# Minibinder variants against ribosomal protein uL18

Target, bacterial large ribosomal subunit protein uL18: MRKQERKTMQARGRRVARVRAKVKGTEQRPRLTVARSLRHISAQLIDDAAGKTLVSASDRDVKAAKGAKPAEVAREVGKEIAKRAIEKNIQYAVFDRRDKKYHGRVKAVADGAREGGLIF

Starting minibinder, 71 residues: GEEDELEPLSERLKEMFTRMVMEEMRRAGISLKLIYKVFQIAKRILRRYGISSPRAIWRVVRGVSEIAAAQ

Predicted starting complex, target first:
Amino acid sequence: MRKQERKTMQARGRRVARVRAKVKGTEQRPRLTVARSLRHISAQLIDDAAGKTLVSASDRDVKAAKGAKPAEVAREVGKEIAKRAIEKNIQYAVFDRRDKKYHGRVKAVADGAREGGLIF
Amino acid sequence: GEEDELEPLSERLKEMFTRMVMEEMRRAGISLKLIYKVFQIAKRILRRYGISSPRAIWRVVRGVSEIAAAQ
Repeated sequence: MRKQERKTMQARGRRVARVRAKVKGTEQRPRLTVARSLRHISAQLIDDAAGKTLVSASDRDVKAAKGAKPAEVAREVGKEIAKRAIEKNIQYAVFDRRDKKYHGRVKAVADGAREGGLIF
Repeated sequence: GEEDELEPLSERLKEMFTRMVMEEMRRAGISLKLIYKVFQIAKRILRRYGISSPRAIWRVVRGVSEIAAAQ
């Protein structure tokens, strides 16, 4: 292929890769991700560079009032993961918004994490 | 957002809160290794003065760590 044609193909490939780029967590700014199902919610702070989870928390780890609404439980999970992060001197996070479901319980986890002292 | 410094501390206030946190740690026998407890002390002290920003609380916690490392 000619040099100009290779540059054009290469530029197009980089554009596609850039659109698919993921939010990447580090040890100092781990990626906050939320997993949810009908009955359960959990959060993780992930160091993508090292390929490991630094801290996690789930609804099983928190003591919510009987009959607490799902969003209230999610907020407490956020506070708990913030506590566990602070115990490891983690102050910052990068919130993973690739999933466009940023509302309800996912938002409540983020709100709780901010209330607990995480900066993102 | 995280770029907003909604309640920045002056250096004098930061130094004052840092000393208050260190004194509380001494009375309670709390080690710097117990960062969550140090954070909660700083948070409680700053809330008495109407300051709730996590950034401000962390500035005070870092101030405590810096002074302790110098001693």

The site on the target combines helical residues (Lys83, Ile86, Glu87 and Arg114 to Gly116) with two loop stretches, Asn89 to Tyr92 and Gly117 to Phe120. From binder helix 2, Ile35, Tyr36 and Phe39 gather around target Ile86. From helix 3, Pro54, Arg55 and Trp58 lie against target Ile119, while Arg62 hydrogen bonds to target Gln91.

Nothing here is measured: all structures and outcomes are computed predictions. Each design is made from, and compared with, the best so far, called the working design.

## Helix 2 and the near end of helix 3

Design 1 pairs Y36R with K43V, and computed binding goes down sharply. In the starting binder, Tyr36 rests on target Lys83 and Ile86, and Lys43 grazes target Glu115. The variant cannot be placed reliably on the target. Arginine beside Lys83 may bring charge repulsion, and valine may be too short to reach Glu115, but the two effects cannot be separated.

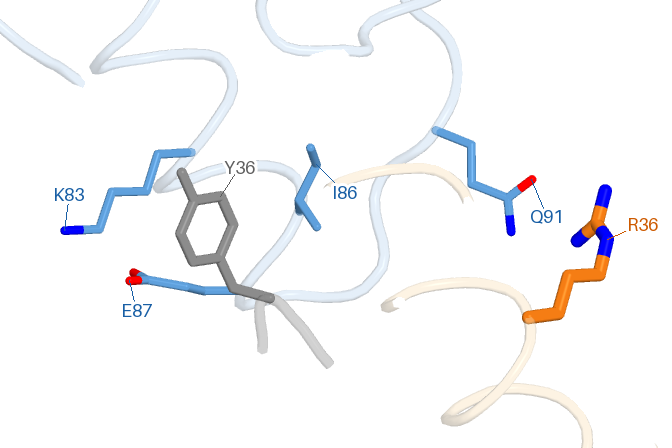
Y36R laid onto the earlier pose, with the old side chain gray, the new one orange, and target Lys83, Ile86, Glu87 and Gln91 blue. Throughout, dashed lines are the polar contacts of just the one model drawn; only those that persist from model to model count as bonds in the text.

With Y36F and P54Q, design 2 is expected to reduce affinity greatly. Binder position 36 loses only its hydroxyl, while Pro54, which sits against target Gly117 and Ile119, gives way to a longer, flexible side chain. No dependable pose emerges to show which change matters.

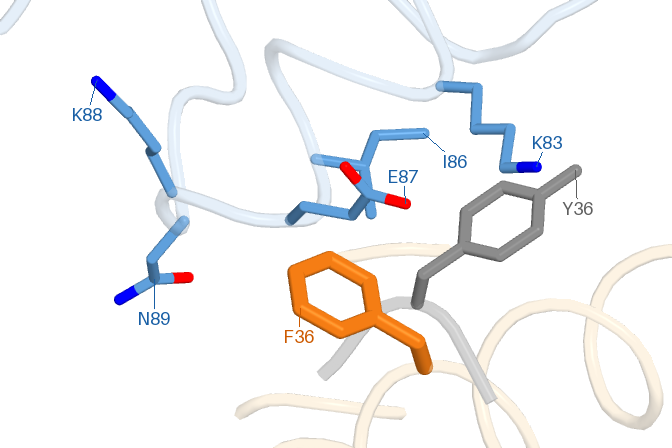
Y36F overlaid on the earlier pose, near target Lys83, Ile86, Glu87 and Asn89.

Design 3 combines K43R and P54N, and predicted affinity increases. Binder Arg43 only brushes target Glu115, as the lysine does. Asn54 keeps the proline's packing against target Gly117 and Ile119 and adds hydrogen bonds to the backbone of Arg114 and Leu118. A short amide suits the exposed backbone where a helix ends, so these bonds are a plausible source of the gain, although neither substitution is tested alone. This becomes the working design.

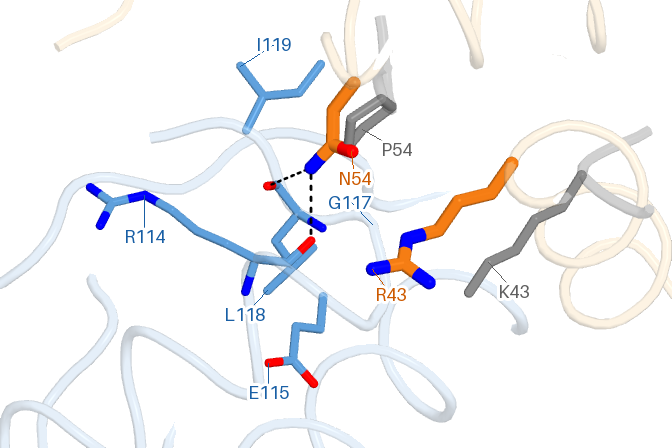
P54N and K43R with target Arg114, Glu115, Gly117, Leu118 and Ile119.

## Around the turn at target Gly117

Design 4 carries E5W and F39Y, and predicted affinity decreases steeply. Binder Glu5 lies in a loop with no lasting target contact, whereas Phe39 on helix 2 covers target Gly117. Glycine lets a ring come close to the backbone, perhaps leaving little room for an added hydroxyl. The variant's placement is uncertain, however, and Trp5 may contribute.

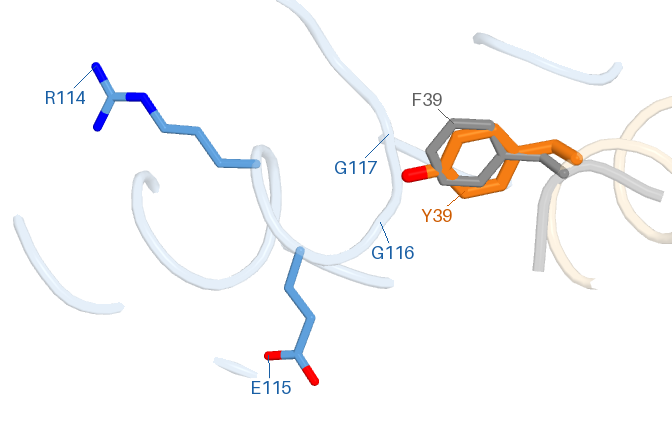
F39Y beside target Arg114, Glu115, Gly116 and Gly117.

Q40A and R62P, in design 5, send computed binding far down. Binder Gln40 makes only glancing contact with target Glu115 and Gly116, while Arg62 hydrogen bonds to target Gln91. Proline cannot replace that side-chain bond and tends to break helices, so damage to helix 3 may explain why no convincing complex is predicted.

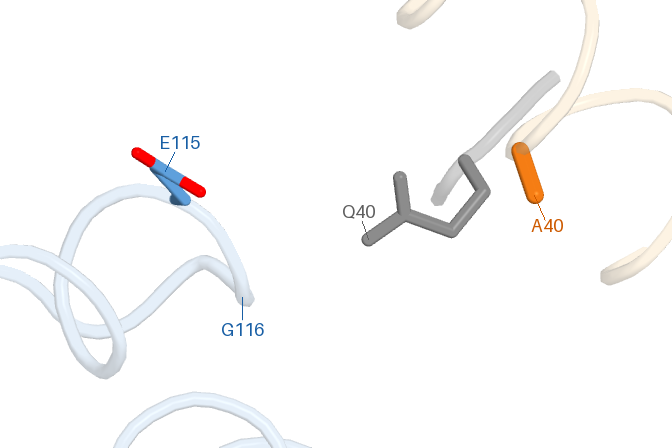
Q40A placed on the earlier pose, next to target Glu115 and Gly116.

Design 6 introduces N54R and W58R, with a large decrease in predicted affinity. In the working design, Trp58 spans target Ile86, Gln91 and Ile119 and hydrogen bonds to the Gly117 backbone, close to the backbone bonds made by binder Asn54. The variant has no reliable pose. Arginine probably reproduces neither the broad indole surface nor the short reach of the amide.

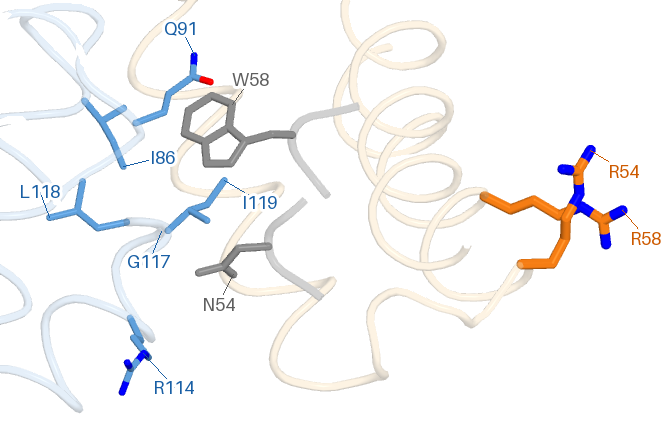
W58R and N54R on the earlier pose, among target Ile86, Gln91, Arg114, Gly117, Leu118 and Ile119.

Design 7 makes the single substitution R43I, which is expected to reduce affinity strongly. Binder Arg43 on helix 2 touches target Glu115 lightly, and isoleucine makes no consistent contact. So faint a contact does not explain so large a loss. A long, positive side chain may offer electrostatic attraction to the glutamate that a branched hydrocarbon cannot.

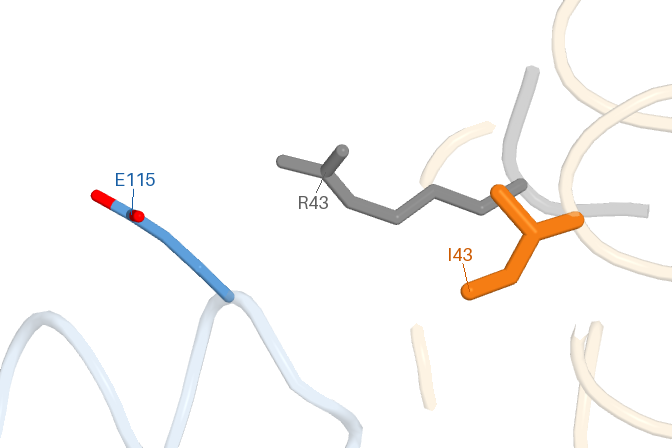
R43I and target Glu115.

In design 8, E2Q accompanies W58T, and computed binding drops heavily. Binder Glu2 is a loop residue without a regular partner on the target, which makes position 58 the likelier cause. The variant cannot be positioned with confidence, but threonine is presumably too small to bridge target Ile86 and Ile119 while also reaching the Gly117 backbone.

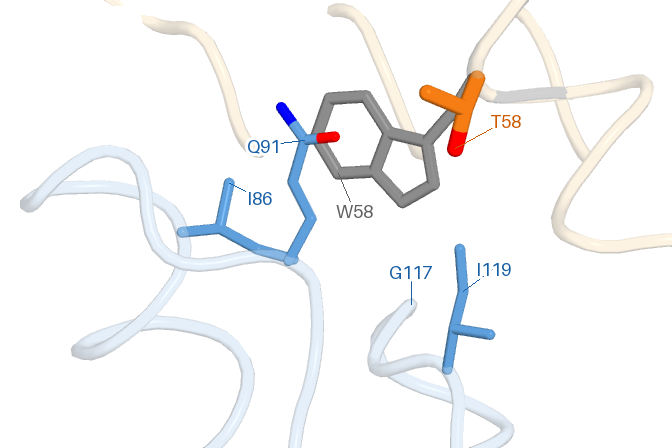
W58T superimposed on the earlier pose, with target Ile86, Gln91, Gly117 and Ile119.

Design 9 joins F39Y to A56G, and predicted affinity is much lower. Binder Ala56 has no persistent target contact, though glycine there could loosen helix 3. Tyrosine again replaces the ring lying on target Gly117, and again the pose is unresolved. The parallel with design 4 casts suspicion on the hydroxyl without isolating it.

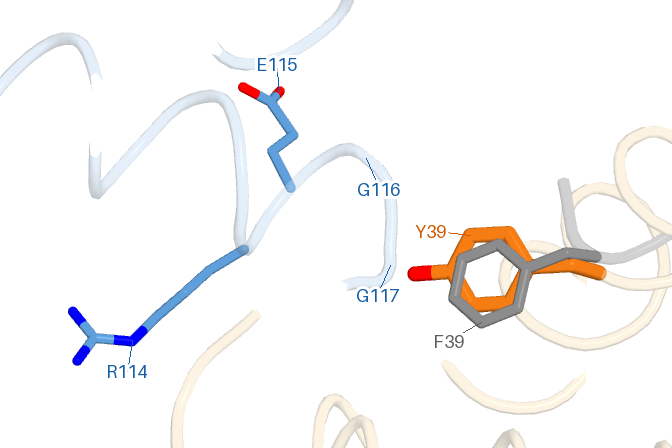
F39Y alongside the target stretch from Arg114 to Gly117.

## The target loops at Ile119, Asn89 and Gln91

Design 10 makes R55N alone, and computed binding goes up. Both arginine and asparagine at this helix 3 position lean on target Ile119. Elsewhere, binder Ile35 loses its contact with target Ile86, so the contacts offer no clear reason for the gain. Possibly the shorter, neutral side chain gives up less freedom of motion for similar packing. Asn55 joins the working design.

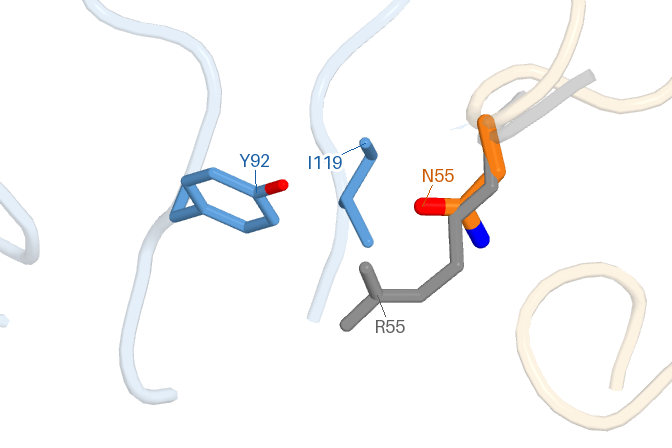
R55N near target Tyr92 and Ile119.

Design 11, with I35L and R62N, is expected to enhance affinity. The partners stay the same: binder position 35, which now lies against target Asn89, does so with either side chain, and Asn62 retains the hydrogen bond to target Gln91. Leucine generally favors a helix more than isoleucine does, and asparagine makes its bond with a less flexible side chain. Either could help, and both are carried forward.

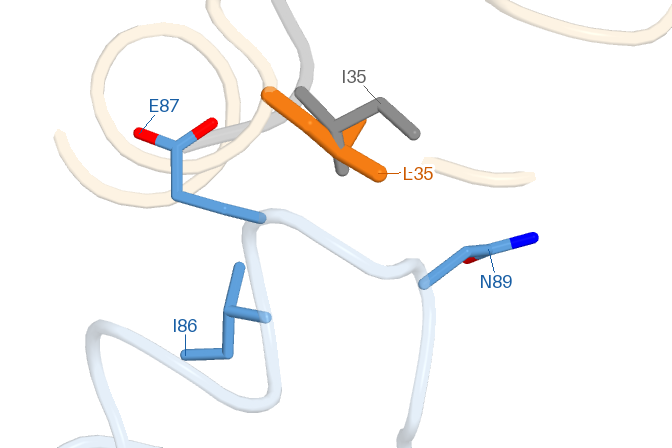
I35L near target Ile86, Glu87 and Asn89.

## The aromatic cluster at target Ile86 and its flanks

F39N is the only substitution in design 12, and predicted affinity decreases greatly. Binder Phe39 contacts both Ile86 and Gly117 of the target in the working design, whereas the asparagine variant finds no trustworthy pose. A small polar amide probably cannot cover this nonpolar patch as the phenyl ring does.

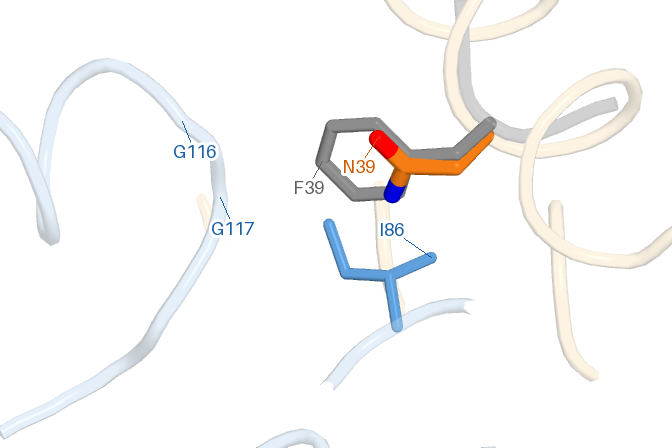
F39N set onto the earlier pose, with target Ile86, Gly116 and Gly117.

Design 13 combines L35R with R43I, and computed binding goes down by a wide margin. Binder Leu35 rests on target Asn89, and in the current working design Arg43 hydrogen bonds to the backbone of target Glu115, which an isoleucine side chain cannot do. The variant's pose is uncertain. Since R43I is costly by itself in design 7, this says little about arginine at position 35.

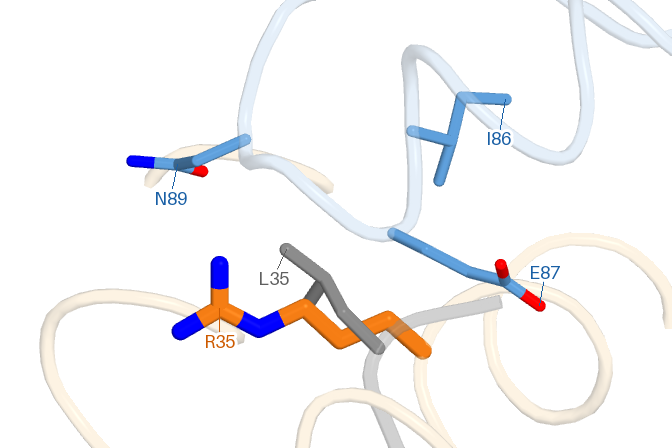
L35R with target Ile86, Glu87 and Asn89.

For Y36F with N54K, design 14, predicted affinity falls sharply. The binder adopts a different pose. Its Lys54 forms a salt bridge with target Glu87 in place of the asparagine's bonds to the Arg114 and Leu118 backbone. Binder Phe36 keeps target Ile86 but trades Lys83 for Asn89, Ile90 and Gln91. Lysine may be too long for the asparagine's niche, and the new salt bridge apparently does not make up for the original arrangement.

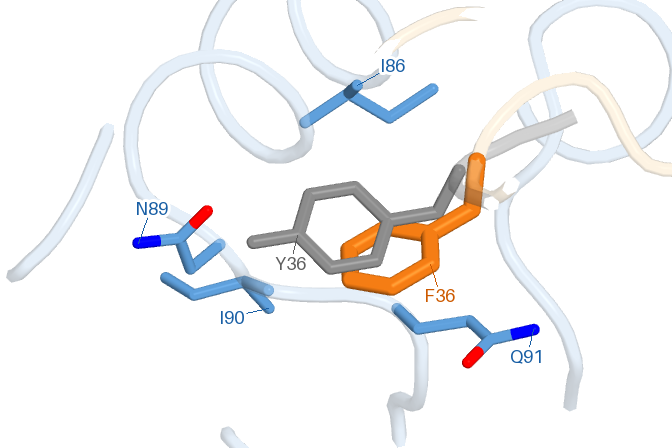
Y36F with the old binder laid onto the new pose, beside target Ile86, Asn89, Ile90 and Gln91.

Design 15 carries F39Y and N55R, and computed binding goes down. Binder Tyr39 keeps the contacts with target Ile86 and Gly117 and adds Gly116, while Arg55 stays on target Ile119 and gains a hydrogen bond to Tyr92. Tyrosine can therefore fit in this background, and the added contacts do not account for the decline. Undoing the substitution from design 10 may explain some or all of it.

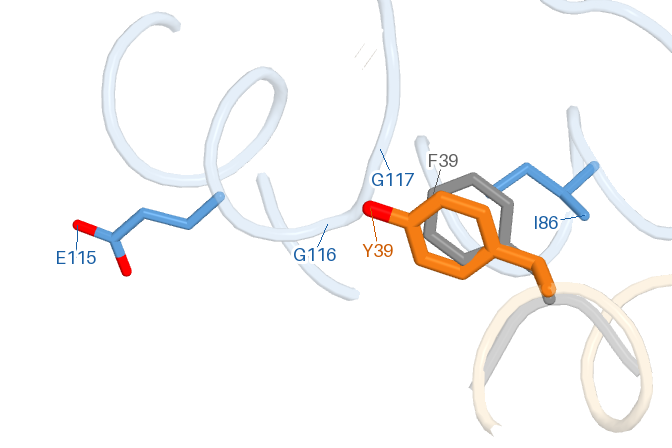
F39Y among target Ile86, Glu115, Gly116 and Gly117.

Design 16 brings together W58R and N62R and is expected to reduce affinity severely. No well-defined complex results. Arginine at binder position 62 bonds to target Gln91 in earlier working designs, just as asparagine does here. The likelier main cause is removal of Trp58, with its packing across target Ile86, Gln91 and Ile119 and its bond to the Gly117 backbone.

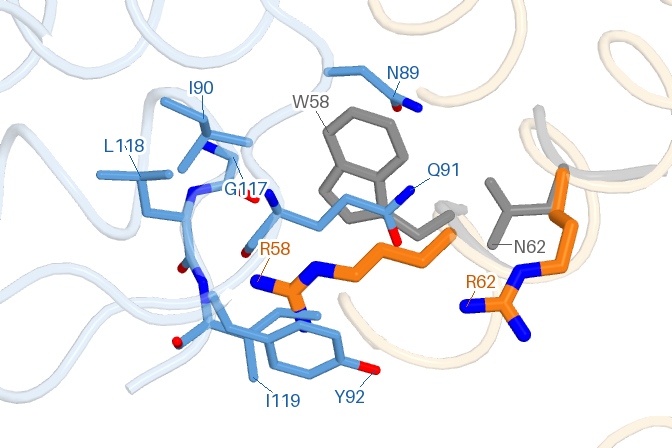
W58R and N62R on the earlier pose, facing target Asn89 to Tyr92 and Gly117 to Ile119.

## The whole interface

Design 11 ranks highest in the series, with predicted affinity far above that of the starting binder. It carries I35L, K43R, P54N, R55N and R62N, and its interface is modelled with confidence.

Final sequence: GEEDELEPLSERLKEMFTRMVMEEMRRAGISLKLLYKVFQIARRILRRYGISSNNAIWRVVNGVSEIAAAQ

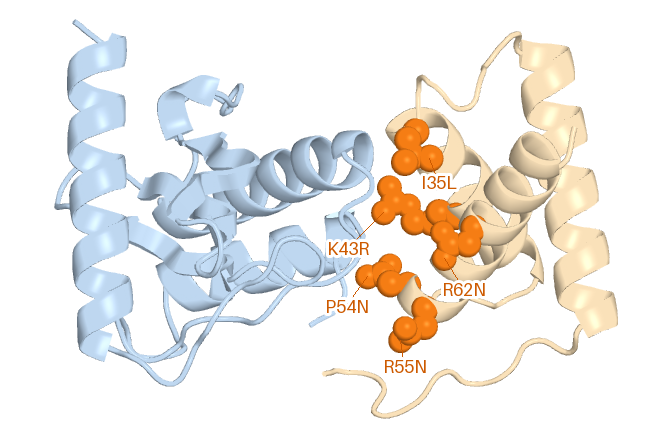
The final complex, with the target pale blue, the binder pale orange and the side chains that differ from the start as orange spheres.

The predictions favor a binder with an aromatic center. Its Tyr36 lies on target Lys83 and Ile86, its Phe39 covers Ile86 and Gly117, and its Trp58 spans Ile86, Gln91 and Ile119 while bonding to the Gly117 backbone. The evidence is most direct for Phe39, since the other two are only replaced in paired substitutions.

Around that center, they favor polar side chains of suitable length: a short asparagine at binder position 54 for the backbone of target Arg114 and Leu118, and a long, basic arginine at 43 for target Glu115. At the edges, the preferred binder has Asn55 on target Ile119, Asn62 bonded to target Gln91 and Leu35 against target Asn89.

The clearest things to avoid are a small polar residue at binder position 39 and isoleucine at 43. Paired substitutions also argue, less firmly, against replacing Trp58 or Tyr36, against long side chains at 54, and against tyrosine at 39 or proline at 62. An extra hydrogen bond or salt bridge does not by itself ensure higher predicted affinity on this surface.